# Fitting an antibody to a Nif11 domain-containing protein

The surface this antibody covers on its target, a Nif11 domain-containing protein, is mostly helical, with several glutamates lying between a hydrophobic patch and a short loop.

Target sequence: MSMINQLKDVKTKDFAKHCYESSSVDKLREASEGSADQSEMEHWGLTEGQWEEAIVAALADHEAKE

Starting antibody Fv: VH: QVQLQQSGPGLVKPSQTLSLTCTVAGGSVSSSGYAWSWIRQPAGKGLEWIGRIYYDGTTYYNPSLKSRVTISVDTSKNQFSLRLSSVTAEDTAVYYCARIDARFTRRPRGMDVWGKGTTVTVSS VL: AIRMTQSPSSLSASVGDRVTITCQASQDVTIYLNWYQQKPGKAPKLLIYVFNRLKTGVPSRFSGSGFGTDFTFTISSLQPEDIATYYCQQYYDDALTFGQGTKLEIK

Predicted structure:
Amino acid sequence: MSMINQLKDVKTKDFAKHCYESSSVDKLREASEGSADQSEMEHWGLTEGQWEEAIVAALADHEAKE
Amino acid sequence: QVQLQQSGPGLVKPSQTLSLTCTVAGGSVSSSGYAWSWIRQPAGKGLEWIGRIYYDGTTYYNPSLKSRVTISVDTSKNQFSLRLSSVTAEDTAVYYCARIDARFTRRPRGMDVWGKGTTVTVSS
Amino acid sequence: AIRMTQSPSSLSASVGDRVTITCQASQDVTIYLNWYQQKPGKAPKLLIYVFNRLKTGVPSRFSGSGFGTDFTFTISSLQPEDIATYYCQQYYDDALTFGQGTKLEIK
Repeated sequence: MSMINQLKDVKTKDFAKHCYESSSVDKLREASEGSADQSEMEHWGLTEGQWEEAIVAALADHEAKE
Repeated sequence: QVQLQQSGPGLVKPSQTLSLTCTVAGGSVSSSGYAWSWIRQPAGKGLEWIGRIYYDGTTYYNPSLKSRVTISVDTSKNQFSLRLSSVTAEDTAVYYCARIDARFTRRPRGMDVWGKGTTVTVSS
Repeated sequence: AIRMTQSPSSLSASVGDRVTITCQASQDVTIYLNWYQQKPGKAPKLLIYVFNRLKTGVPSRFSGSGFGTDFTFTISSLQPEDIATYYCQQYYDDALTFGQGTKLEIK
């Protein structure tokens, strides 16, 4: 999880770890190309940018272990 | 498939207003989720972003040019335009129009369709 | 404004070489970095967005990596048609800025 570990905000990093552990590469790829999920932003206390950063970091770490 | 067709004069006198127009073909200038951008490039030099206008009319401009720049949309002609006032020789460049994909995030994910460019010379 | 500095300003390489271009931001831009290719006499073409995502139709020999202030653009095996100037561009803040460009030539 080297990309996730570069995230500085604790909530963003925690969400990214959750996404990495609970979502497939395909789901993360789809999420990265879609709108930020308002329910996830509210639940995790994230801005739209933080949500996107987490999704992209988790996706990159999944792609690296292929 | 969207294409961008540029028009406007190639020669402008100092102190005048440079006016360029970009026509959207194969799509709509008012399509939700897109922004429309102007970029310039002096001969042999790098790219400078001028500004962008979103489908909802919101504009953002390069701070170094903001006092002289207006970007607007004409939905009836399916066009967006650049006006740059009080030009000098320093404004001589190739001017490009481009589309930005903002369908999924407001943050502009890159200029994915470009016009061919218009060479503009500012000369007495 | 966020300044983007590319290295090198120019390079020459042989067909088949691995080519690496770097881009450094004056402040943290996280993931918000694009790469463009501009062939002589042509408009720029977007190759990579969101630091490492290839645009549809871009050959797989192109890749992006990095995070924050330091980004790398790589061509794994240089082809003759890759003669171009390459630009990075940040979109972290509202004022979009490009790197100064890297001119790539074939030996």

Every structure and outcome here is computed, with no binding experiment behind it. Numbering runs sequentially along each chain, not by an antibody scheme. Each round mutates the reference, the best design so far.

## Round 1: heavy-chain F104Y, light-chain I31L

Heavy-chain F104 rests against target G34, and light-chain I31 against target E52, E53 and V56. What happens to binding when they become tyrosine and leucine?

It is predicted to go down. No reliable pose emerges, and neither mutation can be blamed alone.

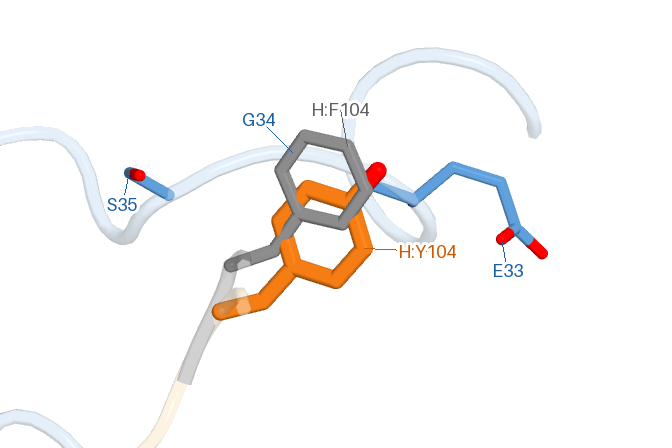
Heavy-chain F104Y near target E33, G34 and S35, with the old side chain gray, the new orange and the target blue. Dashes in these pictures mark polar contacts in a single prediction; the text goes by what most predictions agree on, which may be fewer bonds.

## Round 2: light-chain I31Y

Light-chain I31, in CDR-L1, meets the target helix carrying E52, E53 and V56. Does a tyrosine here gain or lose affinity?

It likely loses affinity. The pose is uncertain, but the ring may be too bulky for this spot.

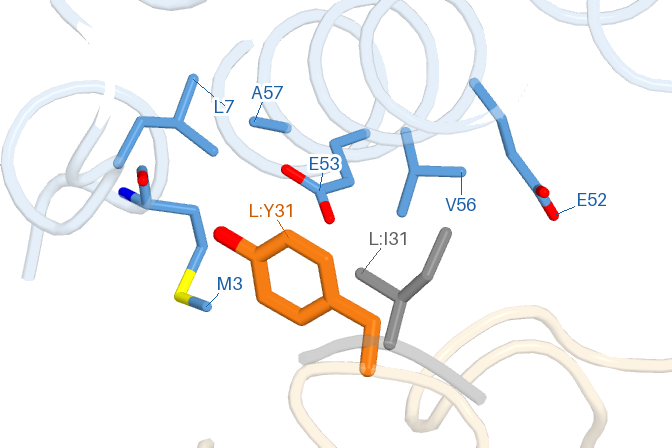
Light-chain I31Y near target E52, E53 and V56.

## Round 3: heavy-chain T105P, light-chain Y91R

Heavy-chain T105 grazes target E48 and E52, while light-chain Y91 makes no lasting contact. Do proline and arginine raise, lower or preserve binding?

They lower predicted binding, leaving no dependable pose. Proline might restrict CDR-H3, or arginine might unsettle CDR-L3.

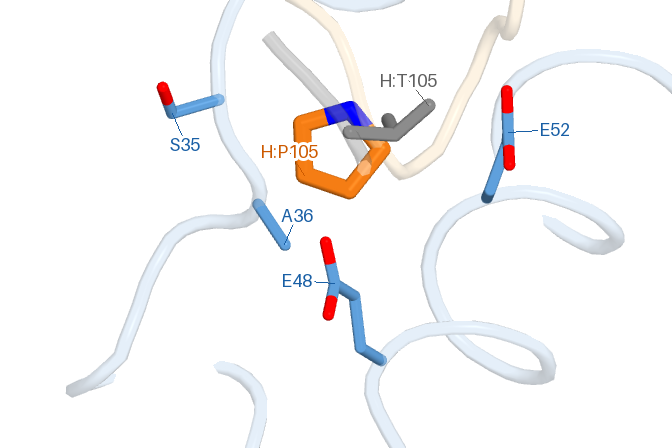
Heavy-chain T105P, laid onto the earlier pose, near target E48 and E52.

## Round 4: light-chain T30S

Light-chain T30 hydrogen-bonds to target E53 and leans against it. How does binding shift, if at all, with serine?

The prediction shifts upward, making this the reference. Serine keeps the hydrogen bond without the packing, and light-chain Y49 now meets target E33. The hydroxyl appears to be the useful part.

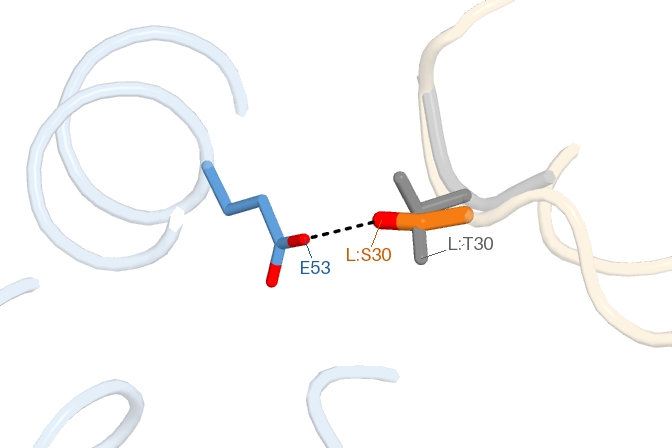
Light-chain T30S beside target E53.

## Round 5: heavy-chain R103K

Heavy-chain R103, in CDR-H3, only brushes target S35. How does lysine affect recognition?

Predicted recognition improves greatly, and the mutation is kept. Lysine settles against target G34, while heavy-chain F104 moves from there onto target A36, E48 and W51. Light-chain Y49 loses its new packing. The slimmer cation may let the loop seat better.

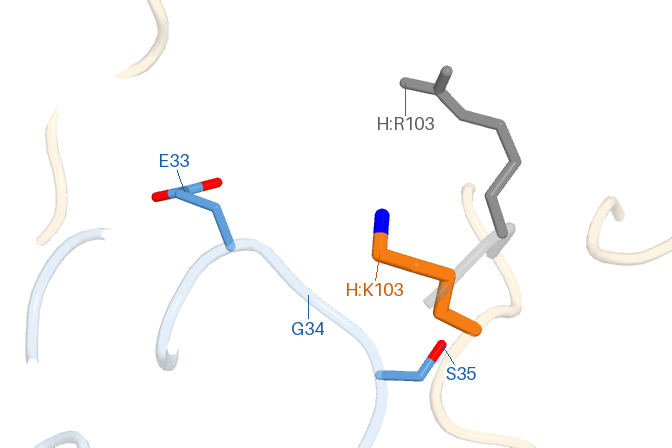
Heavy-chain R103K near target E33, G34 and S35.

## Round 6: heavy-chain F104L, light-chain R53Y

Heavy-chain F104 now touches target A36, E48, W51 and E52. Light-chain R53 lies against target L59 and salt-bridges E63, close to the like-charged R29. What happens with leucine and tyrosine, respectively?

Binding likely drops sharply, and no trustworthy pose remains. Losing the ring's packing, the salt bridge or both could be responsible.

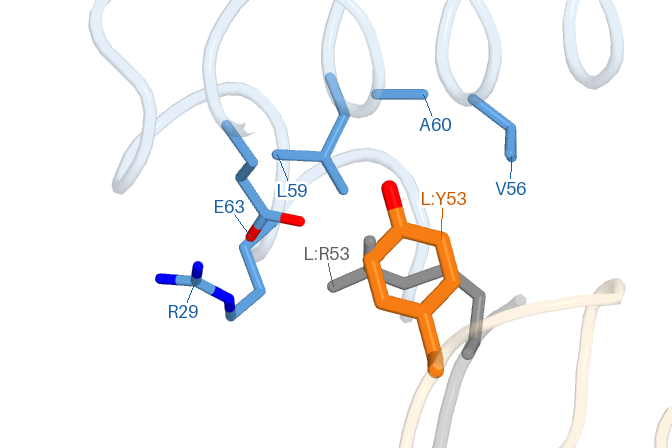
Light-chain R53Y near target R29, L59 and E63.

## Round 7: heavy-chain K103L

Heavy-chain K103 sits against target G34. Is leucine likely to gain or lose affinity?

It is likely to lose a great deal. Leucine finds no steady contact, and heavy-chain F104 and T105 each lose a contact with target E48, despite gains around E33 and G34. Lysine may help position the whole loop.

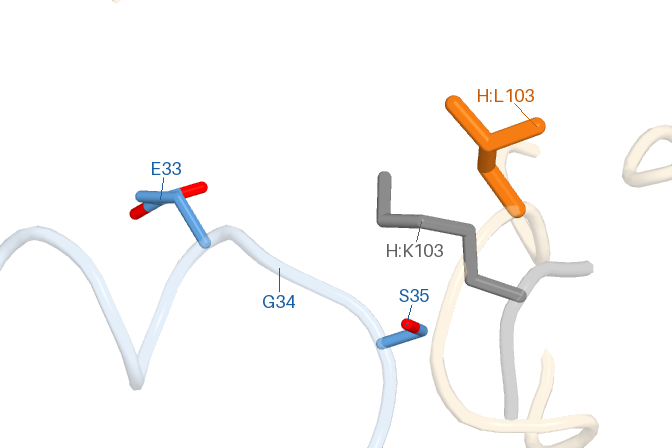
Heavy-chain K103L near target E33, G34 and S35.

## Round 8: heavy-chain F104Y and T105F

Heavy-chain F104 nestles among target A36, E48, W51 and E52, while heavy-chain T105 hydrogen-bonds to E48 through backbone and side chain. Do tyrosine and phenylalanine raise, lower or preserve binding?

They are predicted to lower it. Phenylalanine touches target E48 without those bonds, tyrosine has no stable partner, and heavy-chain K103 leaves target G34. Together the rings seem to displace the loop.

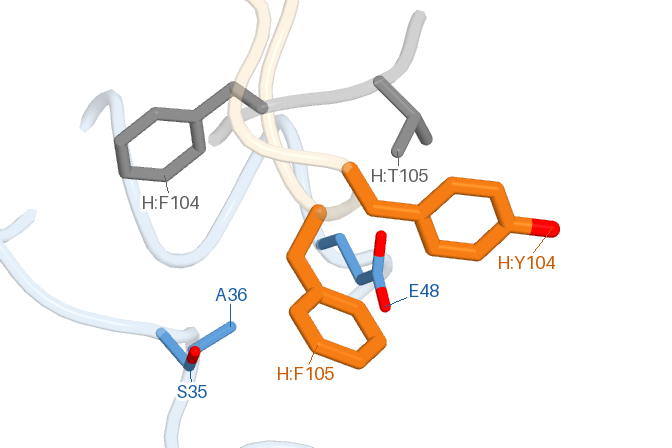
Heavy-chain F104Y and T105F near target S35, A36 and E48, with the old binder laid onto the new pose.

## Round 9: heavy-chain I100V and T105I

Heavy-chain I100 has no regular target contact, whereas T105 has its hydrogen bonds to target E48. How does binding shift with valine and isoleucine?

Computed binding shifts upward, and both mutations join the reference. Valine stays out of contact, and isoleucine keeps only the backbone bond. The contacts do not explain the gain.

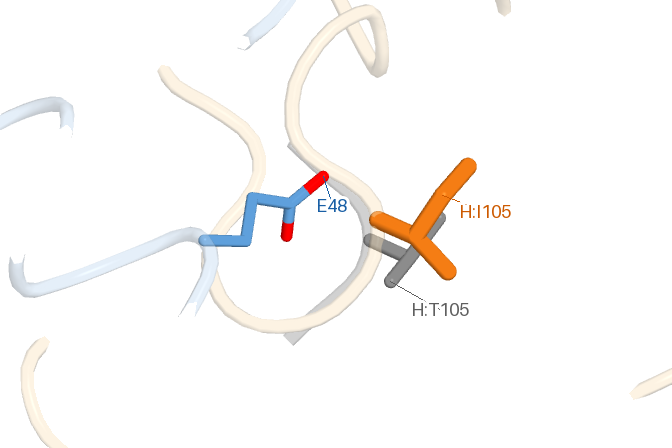
Heavy-chain T105I beside target E48.

## Round 10: heavy-chain I105K

Heavy-chain I105 holds target E48 through its backbone. What does lysine do to recognition?

Predicted recognition looks essentially the same, so isoleucine stays. The backbone bond survives, heavy-chain R106 loses its own to E48, and no salt bridge appears. A nearby opposite charge apparently is not enough.

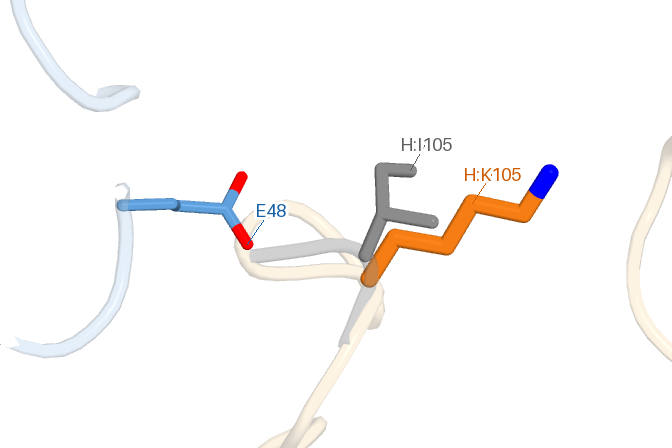
Heavy-chain I105K beside target E48.

## Round 11: heavy-chain F104K and R106D

Heavy-chain F104 contacts target A36, E48, W51 and E52, and the backbone of heavy-chain R106 bonds to E48. What happens with lysine and aspartate, respectively?

Binding likely goes up, and both are carried forward. Lysine hydrogen-bonds to the target backbone at S32 and G34 and lies along E48 and E52. Aspartate keeps the backbone bond despite E48's like charge. Heavy-chain R109 gains bonds to target S32 and E33, and light-chain Y49 packs against E33 again. This polar network may outweigh the repulsion, though neither mutation earns the credit alone.

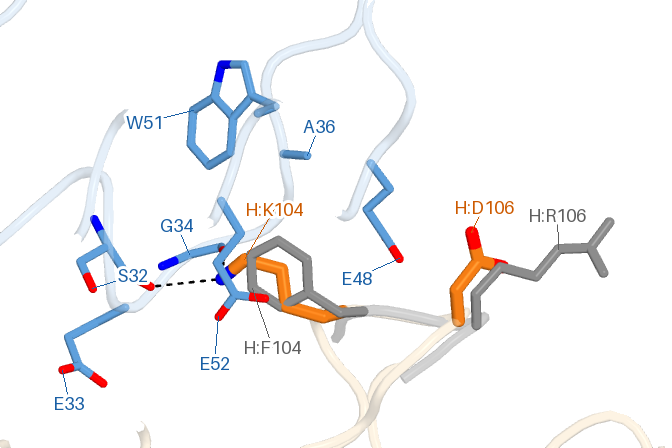
Heavy-chain F104K and R106D near target S32, G34, E48 and E52.

## Round 12: heavy-chain D106I and R107N

Heavy-chain D106 bonds through its backbone to target E48, and heavy-chain R107 skims E48 and G49. Do neutral isoleucine and asparagine gain or lose affinity?

They likely lose much of it. With no credible pose the cause is unclear, but removing a repulsive charge evidently guarantees nothing.

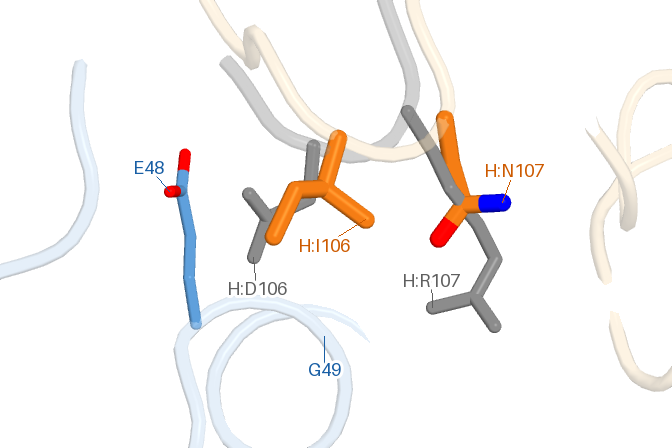
Heavy-chain D106I and R107N near target E48 and G49.

## Round 13: heavy-chain K104I

Heavy-chain K104 bonds to the backbone of target S32 and G34. Does isoleucine raise, lower or preserve binding?

It lowers predicted binding steeply. Isoleucine touches target S35, A36, E48 and E52 but cannot replace those bonds, and heavy-chain R109 trades its E33 salt bridge for backbone contacts. Lysine's amine probably helps organise this region.

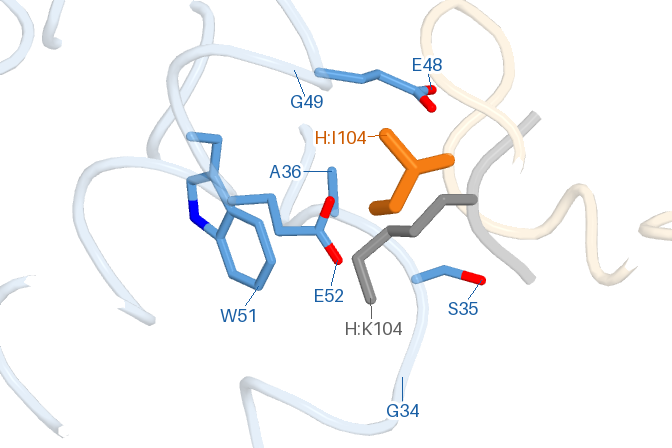
Heavy-chain K104I near target S35, A36, E48 and E52.

## Round 14: heavy-chain K103R

Heavy-chain K103 still rests on target G34, now with different neighbours. How does binding shift if arginine returns?

Modelled binding shifts downward. Arginine keeps that contact and adds hydrogen bonds to target E33 and S35, but heavy-chain R109 loses one to target S32. The added bonds may come at the expense of the loop's fit.

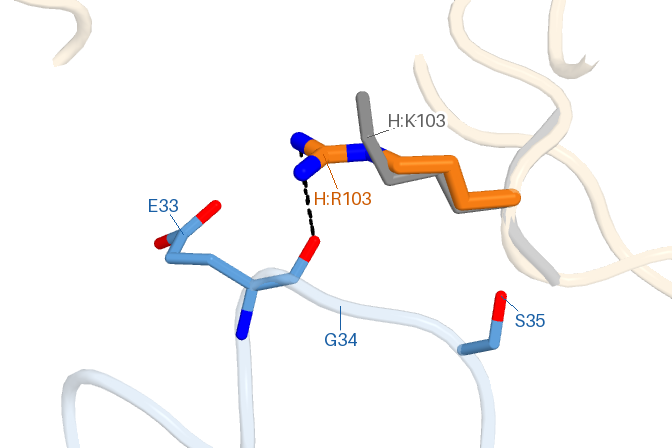
Heavy-chain K103R near target E33, G34 and S35.

## Round 15: light-chain Y32L and R53I

Light-chain Y32 hydrogen-bonds to target E53 and the G49 backbone, while light-chain R53 pairs with target E63. How do leucine and isoleucine affect recognition?

Predicted recognition suffers badly, with no convincing pose. Neither new side chain can make those polar contacts, which may explain the loss.

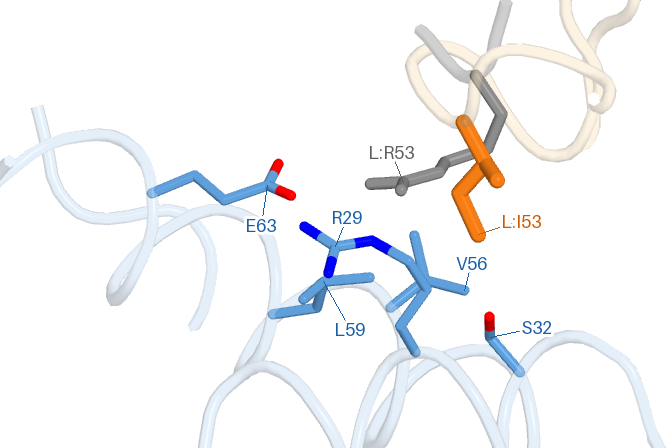
Light-chain R53I near target R29, L59 and E63.

## Round 16: light-chain Y49F and F51L

Light-chain Y49, in the framework, hydrogen-bonds to target E33, and light-chain F51 covers target M3 and V56. What happens with phenylalanine and leucine, respectively?

Binding likely falls a long way. The pose is unresolved, so the missing hydroxyl and the reduced hydrophobic cover are both suspects.

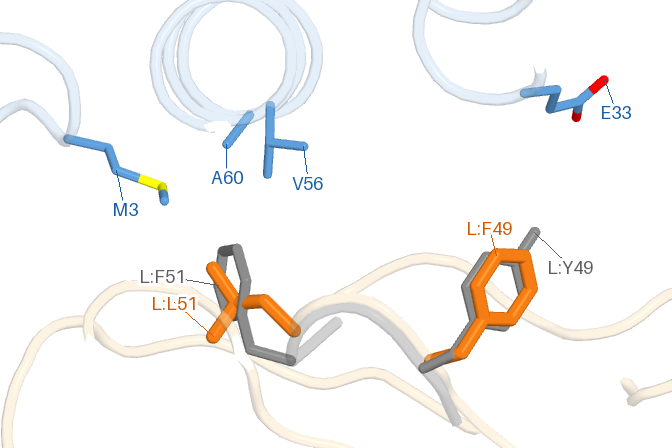
Light-chain Y49F and F51L near target M3, E33 and V56.

## Round 17: light-chain I31F

Light-chain I31 remains against target E52, E53 and V56. Does phenylalanine gain or lose affinity?

A large loss is expected. The ring touches the same residues, but heavy-chain contacts with target G34 and E48 are lost. Extra bulk here may nudge CDR-H3 out of place.

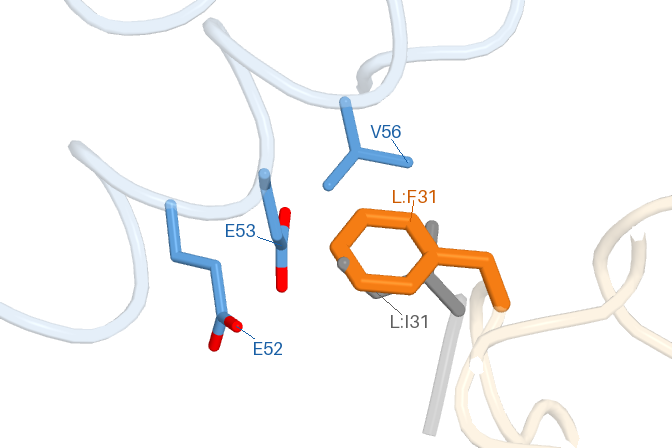
Light-chain I31F near target E52, E53 and V56.

## Round 18: light-chain Y32R

Light-chain Y32 lies against target E53, bonding to it and to the G49 backbone. Does arginine raise, lower or preserve binding?

It lowers computed binding severely. Arginine keeps the G49 bond and salt-bridges target E52 and E53, yet light-chain I31 and heavy-chain K103 and R109 each lose a contact. The ring's shape probably matters more than added charge.

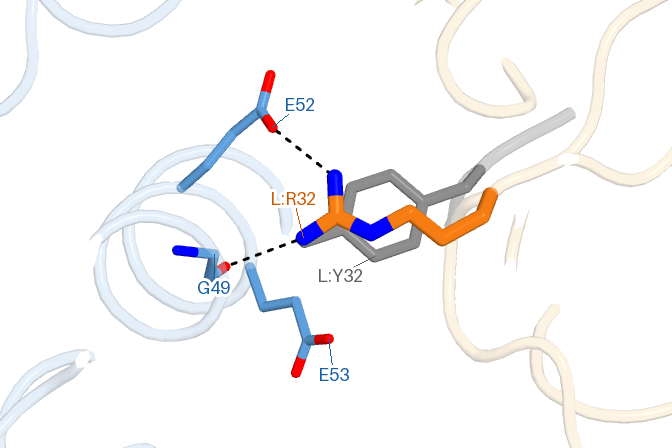
Light-chain Y32R near target G49, E52 and E53.

## What this target wants

The best design is the reference from round 11, predicted to bind far better than the start. It carries light-chain T30S and heavy-chain I100V, R103K, F104K, T105I and R106D.

Final sequence: VH: QVQLQQSGPGLVKPSQTLSLTCTVAGGSVSSSGYAWSWIRQPAGKGLEWIGRIYYDGTTYYNPSLKSRVTISVDTSKNQFSLRLSSVTAEDTAVYYCARVDAKKIDRPRGMDVWGKGTTVTVSS VL: AIRMTQSPSSLSASVGDRVTITCQASQDVSIYLNWYQQKPGKAPKLLIYVFNRLKTGVPSRFSGSGFGTDFTFTISSLQPEDIATYYCQQYYDDALTFGQGTKLEIK

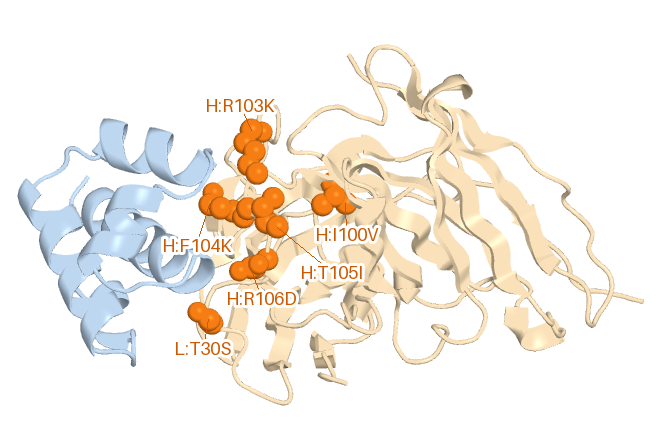
The final complex, with the target pale blue, the binder pale orange and the mutated side chains as orange spheres.

In the heavy chain, the predictions favor lysines at 103 and 104 against the target loop around G34, with R109 bridging target E33 and E52. Positions 105 and 106 hold target E48 through their backbones, and 105 accepts isoleucine or lysine.

In the light chain, they favor serine at 30, isoleucine at 31 and tyrosine at 32 around target E53. The best design also keeps Y49 at target E33, F51 over M3 and V56, and R53 at E63, though these are changed only in pairs. Light-chain D28 and F67 contact the target's N-terminal region but go untested.

The predictions argue against rings at light-chain 31, branched hydrophobic replacements for the two heavy-chain lysines, and adding positive charge merely because a glutamate is near.